# Shaping a helical minibinder for a NERD domain protein

How does a small protein cover oily side chains when charged and polar groups lie right beside them? Hydrophobic surface favors burial, while a polar group stripped of water needs a new partner. The target, a NERD domain-containing protein from Flavobacterium (possibly one domain of it), poses this problem to a 64-residue minibinder at a largely helical site.

Target sequence: MSNATIDLLDKHLKRKTLKALSLNDNHTKHQLSVEHLINSDKECFDFDNFDKKNCTVDALEFSLDTYYLIEFKDERVYNFSHNWQKTMEIISKVFQSINEIIKLYLKNNISKIEFYSKKIEVVVVFSSLKSTDFNDFKTLQTILTEKYGNFFEIDILNEKMFIEDYLNTNKVGI

Starting binder: MSESDRERRKVIAFLIRLIIAIIQFIVELIRSNDDGSVDDRIEGALEALENLVEMLVEVIEESS

Predicted complex (target, then binder):
């Protein structure tokens, strides 16, 4: 992991707690909605862009060999696995996130080799309260992997699995 | 062969694959848009494609 990449991201992005990054603005009226999908003080880069032209994923993290593009959804997985328009929304955010990183590299003359020598992993985290049928998770992961698995690693999981697989293993979060 | 040349070829191959991916995505956006209009997702994907191609050209033309 290059110091130049870390310095670039630190200059242009801020880290926030995963608690803040997974804030659900619409939680107040729904019994199955939670205020924070990830209740953790660990931090990732805040990648959520309020500019409607630049709808990116919510969080970014990286390791020696991987960039993690992380999206939090307080929605039913079924709505995505059974509606291609909603699934395309995820992929649009992935490409916009990549575009924003590329723009930073182009503007700052940072080594492009370091960025593209790593894998891109797309992590989409759904609420375990709203999505209990793991077949829907598998269906969405299969659909996305069949279409984009040659380009991205794709992981569709709930918040409990995200904590276990990414936070407890220190793949994501400081 | 130099390590720098090997890494440059890996970057070029990766950018070409990513350009193919975003073209596939744009085609799917167009097919899913029943009214034939260009929406913000198509415009954003086209901007990403333009920047990917620009980066590819810069990598190819970079002297060192």
């Amino acid at each position: 992991m290059s110091n130049a990449t870390i310095d670039l991201l630190d200059k242009h992005l801020k880290r926030k707690t995963l608690k803040a990054l997974s804030l659900n603005d619409n939680h107040t009226k729904h019994q199955l909605s939670v205020e924070h999908l990830i209740n953790s003080d660990k931090e990732c880069f805040d990648f959520d862009n309020f500019d409607k032209k630049n709808c990116t994923v919510d969080a970014l993290e990286f390791s020696l060999d991987t960039y993690y593009l992380i999206e939090f959804k307080d929605e039913r997985v079924y709505n995505f696995s059974h509606n291609w328009q909603k699934t395309m929304e995820i992929i649009s955010k992935v490409f916009q996130s990549i575009n924003e990183i590329i723009k930073l590299y182009l503007k700052n003359n940072i080594s492009k080799i370091e960025f593209y020598s790593k894998k891109i992993e797309v992590v989409v985290v759904f609420s375990s309260l709203k999505s209990t049928d793991f077949n829907d998770f598998k269906t969405l992961q299969t659909i996305l992997t069949e279409k984009y698995g040659n380009f991205f690693e794709i992981d569709i999981l709930n918040e409990k699995m995200f904590i276990e697989d990414y936070l407890n293993t220190n793949k994501v979060g400081i | 062969m130099s390590e720098s040349d090997r890494e440059r070829r890996k970057v070029i191959a990766f950018l070409i694959r990513l350009i193919i991916a975003i073209i596939q995505f744009i085609v799917e956006l167009i097919r899913s848009n029943d009214d034939g209009s260009v929406d913000d997702r198509i415009e954003g994907a086209l901007e990403a494609l333009e920047n990917l191609v620009e980066m590819l050209v810069e990598v190819i033309e970079e002297s060192s």

All structures and binding effects described here are computed, not measured. Each variant is compared with the parent sequence, the best design so far. Swapped residues always belong to the binder, and the partners they contact belong to the target.

## 1. G44A

Gly44, in binder helix 2, hydrogen-bonds through its backbone to target Gln96. What does adding a methyl group do?

Prediction: The variant is predicted to bind worse. Ala44 rests against Gln96 without the hydrogen bond, which suggests that even a small side chain disturbs this close approach.

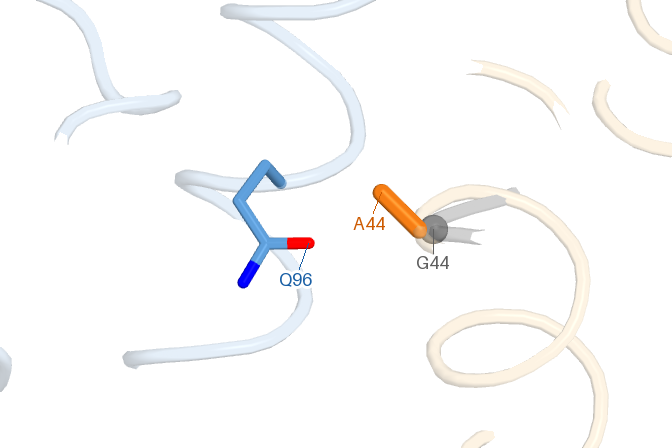
G44A beside target Gln96, with the old side chain gray, the new one orange and target residues blue. These views use one predicted model apiece and draw its polar contacts as dashes; only those that persist from model to model count as bonds in the text.

## 2. F25W and A45Y

Phe25 in helix 1 lies against target Met88, Ile91, Ser92, Phe95 and Tyr148, while Ala45 in helix 2 grazes Gln96. How do bulkier residues fare at both?

Prediction: Far worse binding is predicted. No reliable bound arrangement emerges, so the new contacts are unknown. Crowding is plausible, from either swap or both.

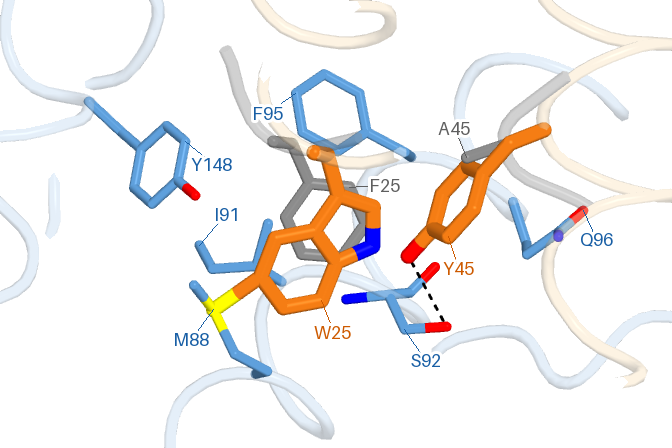
F25W and A45Y with target Met88, Phe95, Gln96 and Tyr148.

## 3. V11A and F14R

In helix 1, Val11 touches target Ile113 and Tyr116, and Phe14 touches Tyr116 and Ile120. What if the first shrinks and the second gains a charge?

Prediction: This pair is predicted to bind better, and both swaps enter the parent sequence. Ala11 still touches Tyr116, while Arg14 lies against Tyr116 and Lys119 and hydrogen-bonds to the Lys118 backbone. Arginine may suit this spot by combining a greasy stem with a polar tip, though its effect is not isolated.

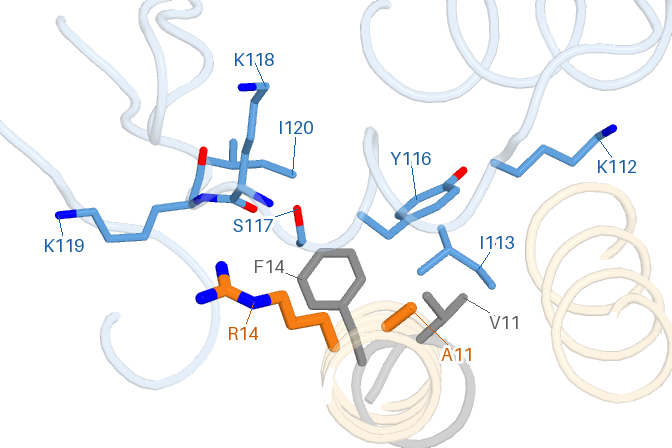
V11A and F14R near target Ile113, Tyr116, Lys118 and Lys119.

## 4. Q24F

Gln24 in helix 1 hydrogen-bonds to the backbone of target Lys147. What happens when a ring replaces its amide?

Prediction: Predicted binding is about the same, so Gln24 stays. Phe24 finds no lasting partner, implying that the hydrogen bond contributes little.

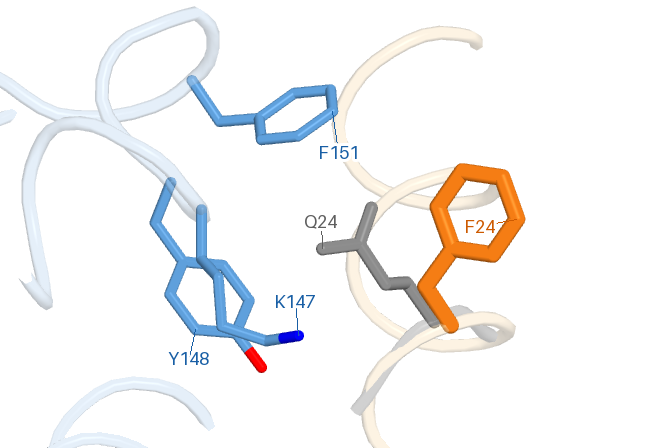
Q24F near target Lys147, Tyr148 and Phe151.

## 5. V38F

Val38, in the binder's loop, has no consistent contact with the target. Does phenylalanine make a difference?

Prediction: The variant is predicted to bind better and becomes the parent sequence. Phe38 reaches target Gln85 and Met88, probably covering surface that valine is too short to bury.

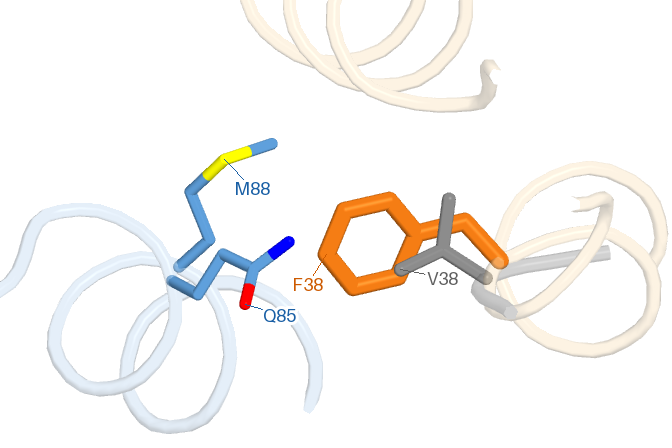
V38F with target Gln85 and Met88.

## 6. I22F

Ile22 in helix 1 sits against target Phe95. How does an aromatic partner compare?

Prediction: It is predicted to bind far worse. Phe22 touches both Phe95 and Ile98, but binder Arg17 loses target Phe151. The rigid ring may be too bulky, shifting the fit elsewhere.

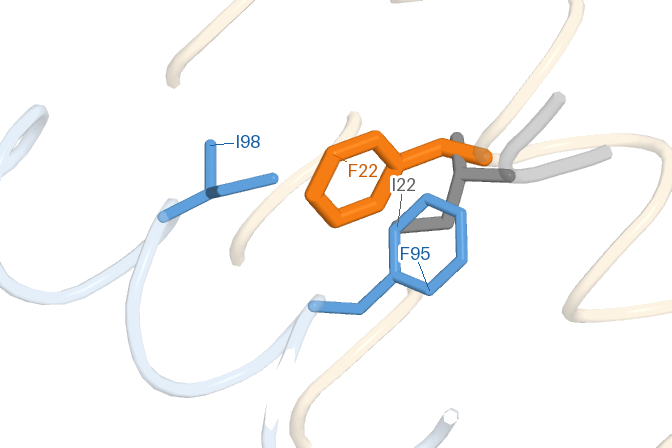
I22F with target Phe95 and Ile98.

## 7. A21L

Ala21 in helix 1 contacts target Phe95 and Phe151. What does a longer aliphatic side chain do?

Prediction: Better binding is predicted, and the swap is carried forward. Leu21 nestles against Tyr148 and Phe151, and binder Arg14 and Leu18 now also reach target Phe151. Leucine likely fills this aromatic patch more completely.

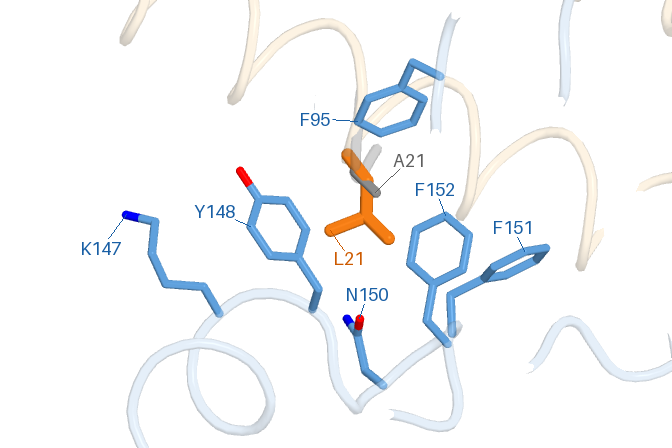
A21L among target Phe95, Tyr148 and Phe151.

## 8. A48K and M55Q

In helix 2, Ala48 touches target Asn99, and Met55 spans Ile102, Leu106, Lys112 and Tyr116. What follows when both turn polar?

Prediction: The pair is predicted to bind far worse. Lys48 meets Phe95 and hydrogen-bonds to Gln96, while Gln55 hydrogen-bonds to Tyr116 but leaves Ile102 and Leu106. The new bonds may not repay the cost of crowding or of burying polar groups.

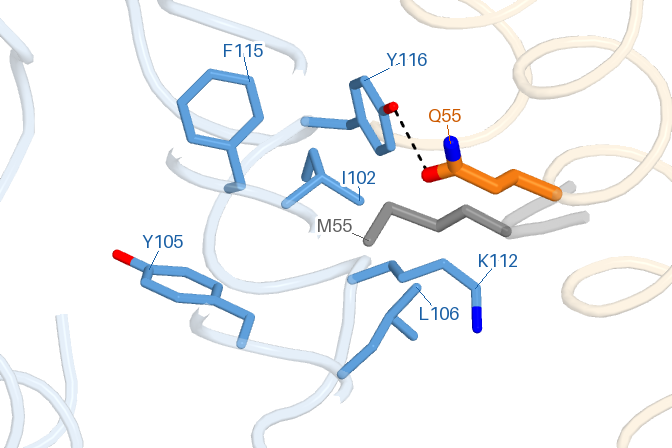
M55Q with target Ile102, Leu106, Lys112 and Tyr116.

## 9. E58R

Glu58 in helix 2 forms a salt bridge with target Lys112. Does reversing its charge matter?

Prediction: Little change in binding is predicted, and Glu58 remains. Arg58 leans on target Leu106 and hydrogen-bonds to its backbone, perhaps offsetting the lost bridge.

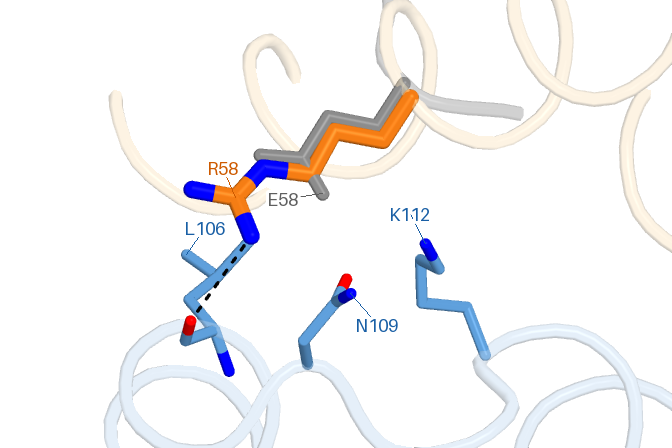
E58R near target Leu106, Asn109 and Lys112.

## 10. F25V and L52F

Phe25 covers target Met88, Ile91, Ser92 and Phe95, and Leu52 in helix 2 touches Ile102. What if one helix loses a ring and the other gains one?

Prediction: This variant is predicted to bind worse. Val25 contacts Ile91, Phe95 and Tyr148 but misses Met88 and Ser92, while Phe52 adds Phe95, Ile98 and Asn99. A gap at 25 or excess bulk at 52 could be responsible.

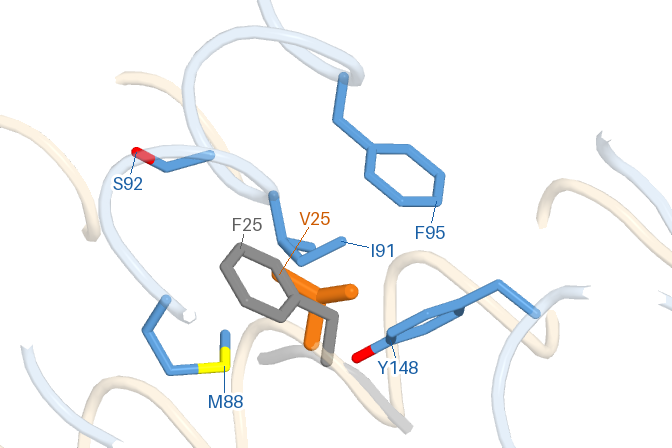
F25V with target Met88, Ile91, Ser92, Phe95 and Tyr148.

## 11. F25E

What happens when Phe25 alone becomes an acid, amid the same target Met88, Ile91, Ser92 and Phe95?

Prediction: Binding is predicted to be far worse. Glu25 hydrogen-bonds to Ser92 and touches Ile91 and Phe95, but both it and binder Phe38 lose target Met88. Burying a charge among oily neighbors is probably costly.

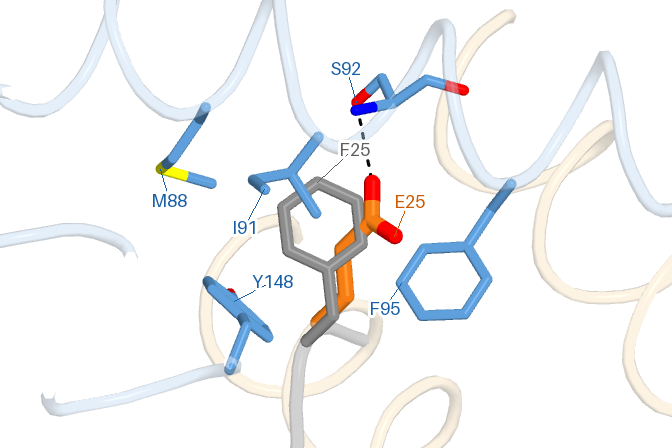
F25E with target Met88, Ile91, Ser92 and Phe95.

## 12. A11V and N51E

Ala11 now touches target Ile113, while Asn51 in helix 2 hydrogen-bonds to Asn99 and contacts Leu106. How does restoring valine combine with adding an acid?

Prediction: The combination is predicted to bind far worse. Val11 adds Tyr116 and Ser117. Glu51 leaves both partners for target Lys103, which loses its salt bridge to binder Glu47. Disruption of these polar contacts is a likely cause, though valine may contribute.

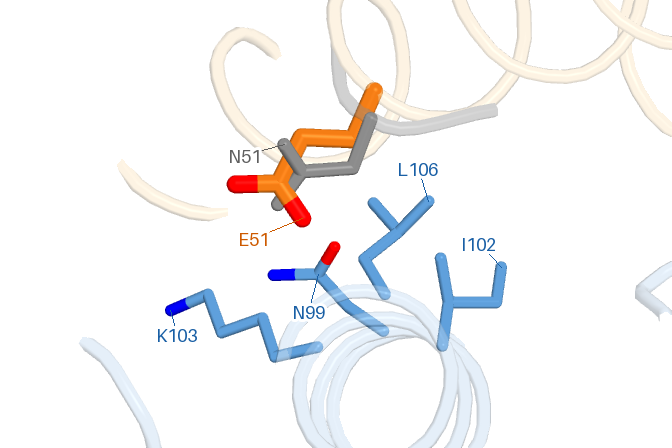
N51E with target Asn99, Lys103 and Leu106.

## 13. I22L

Ile22 rests on target Phe95. How does its isomer behave?

Prediction: It is predicted to bind about equally well, and Ile22 is retained. Leu22 also touches Phe95, suggesting that size matters more here than branching.

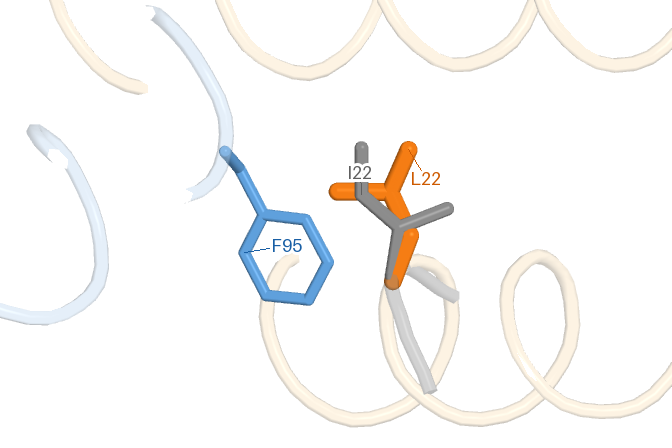
I22L beside target Phe95.

## 14. L52A and M55L

Leu52 and Met55 share target Ile102, and Met55 also meets Leu106, Lys112 and Tyr116. What does shortening both do?

Prediction: Predicted binding holds roughly level, and neither swap is kept. Ala52 only brushes Ile102, but Leu55 preserves methionine's partners. A large residue at 52 appears dispensable.

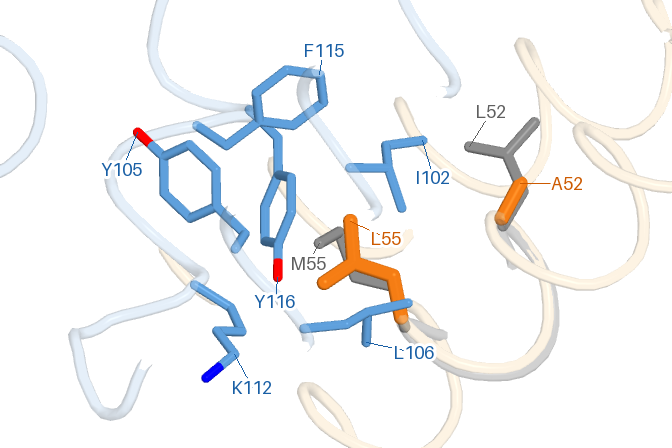
L52A and M55L with target Ile102, Leu106, Lys112 and Tyr116.

## 15. I30Q

Ile30 in helix 1 makes no sustained target contact. Does a polar replacement register?

Prediction: The variant is predicted to bind much like the parent sequence, which stands. Gln30 also lacks a regular partner, consistent with a position outside the interface.

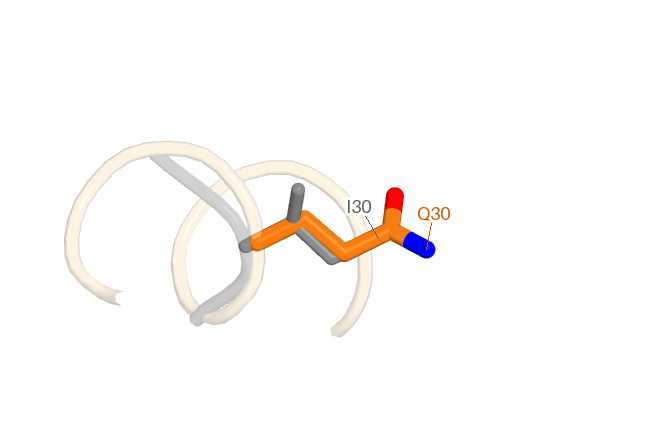
I30Q, with no target residue near enough to draw.

## 16. I22L and M55A

Ile22 touches target Phe95, and Met55 reaches Ile102, Leu106, Lys112 and Tyr116. What if leucine at 22 accompanies a mere methyl at 55?

Prediction: Binding is predicted to stay about the same, and the parent sequence is unchanged. Leu22 keeps Phe95, while Ala55 retains only Lys112. Methionine's broad reach seems to matter less than it looks.

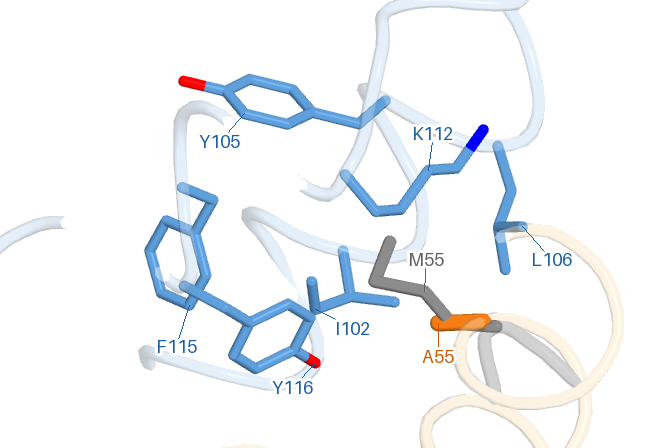
M55A with target Ile102, Leu106, Lys112 and Tyr116.

## 17. L21A and D40N

Leu21 lies against target Tyr148 and Phe151, and Asp40 in helix 2 hydrogen-bonds through its backbone to Asn54. What comes of trimming one and neutralizing the other?

Prediction: Worse binding is predicted. Asn40 keeps the backbone bond, but Ala21 loses Tyr148, and binder Arg14 and Leu18 lose target Phe151. Given variant 7, the missing leucine is the likelier cause.

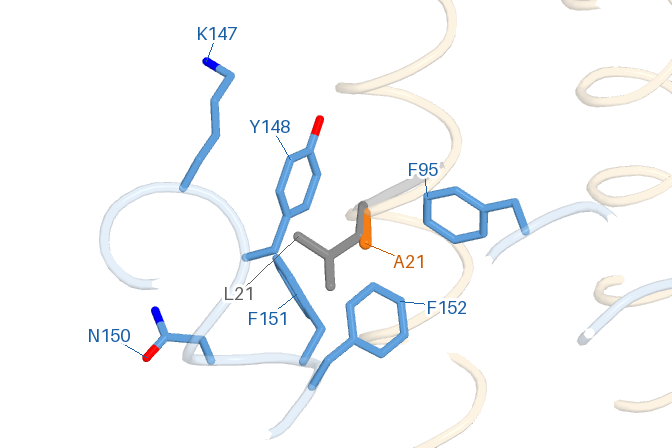
L21A among target Phe95, Tyr148 and Phe151.

## 18. A48Q and M55I

Ala48 abuts target Asn99, and Met55 contacts Ile102, Leu106, Lys112 and Tyr116. How do an amide and a branched hydrocarbon compare?

Prediction: This pair is predicted to bind worse. Gln48 keeps Asn99 and hydrogen-bonds to Gln96, while Ile55 touches only Leu106. Since 55 tolerates alanine and leucine, enlarging 48 is suspect here and in variant 8, though neither isolates it.

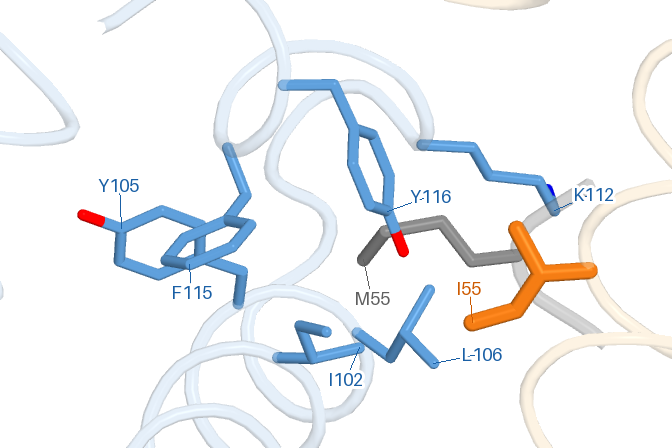
M55I with target Ile102, Leu106, Lys112 and Tyr116.

## 19. R41I and G44K

In helix 2, Arg41 rests on target Ser92, and Gly44 skims Asn54, Gln96 and Asn99. What if the positive charge moves a turn along?

Prediction: The variant is predicted to bind worse. Ile41 scarcely reaches Ser92, while Lys44 contacts Gln96 and hydrogen-bonds to Asn54 and the Lys53 backbone. As in variant 1, space at 44 may be tight, although losing arginine could also matter.

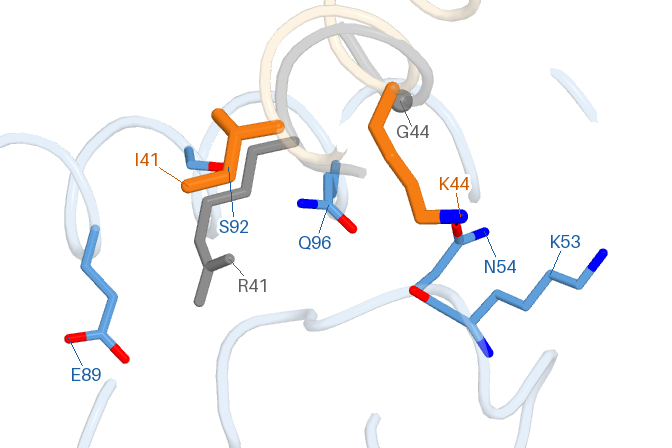
R41I and G44K with target Lys53, Asn54, Ser92 and Gln96.

## What this target wants

The best design carries V11A, F14R, A21L and V38F. It is predicted to bind far better than the start, with a confidently modelled interface.

Final binder: MSESDRERRKAIARLIRLIILIIQFIVELIRSNDDGSFDDRIEGALEALENLVEMLVEVIEESS

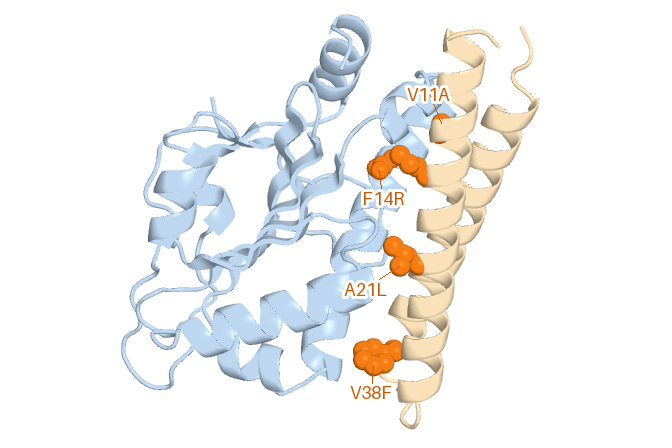
The final complex, with the target pale blue, the binder pale orange and changed side chains as orange spheres.

The predictions favor a closely fitted hydrophobic face on binder helix 1: leucine at 21 against target Tyr148 and Phe151, isoleucine or leucine at 22 against Phe95, and phenylalanine at 25 over Met88, Ile91 and Phe95. Binder Phe38 extends this face from the loop. They also favor binder Arg14, which reaches the target's backbone, together with a small Ala11.

On helix 2, they favor glycine at 44 and, less certainly, alanine at 48 and asparagine at 51 beside target Asn99. Binder positions 24, 30, 55 and 58 appear more forgiving. The changes to avoid are a ring at 22, an acid at 25, and probably added bulk at 44 or 48, even when it brings new hydrogen bonds.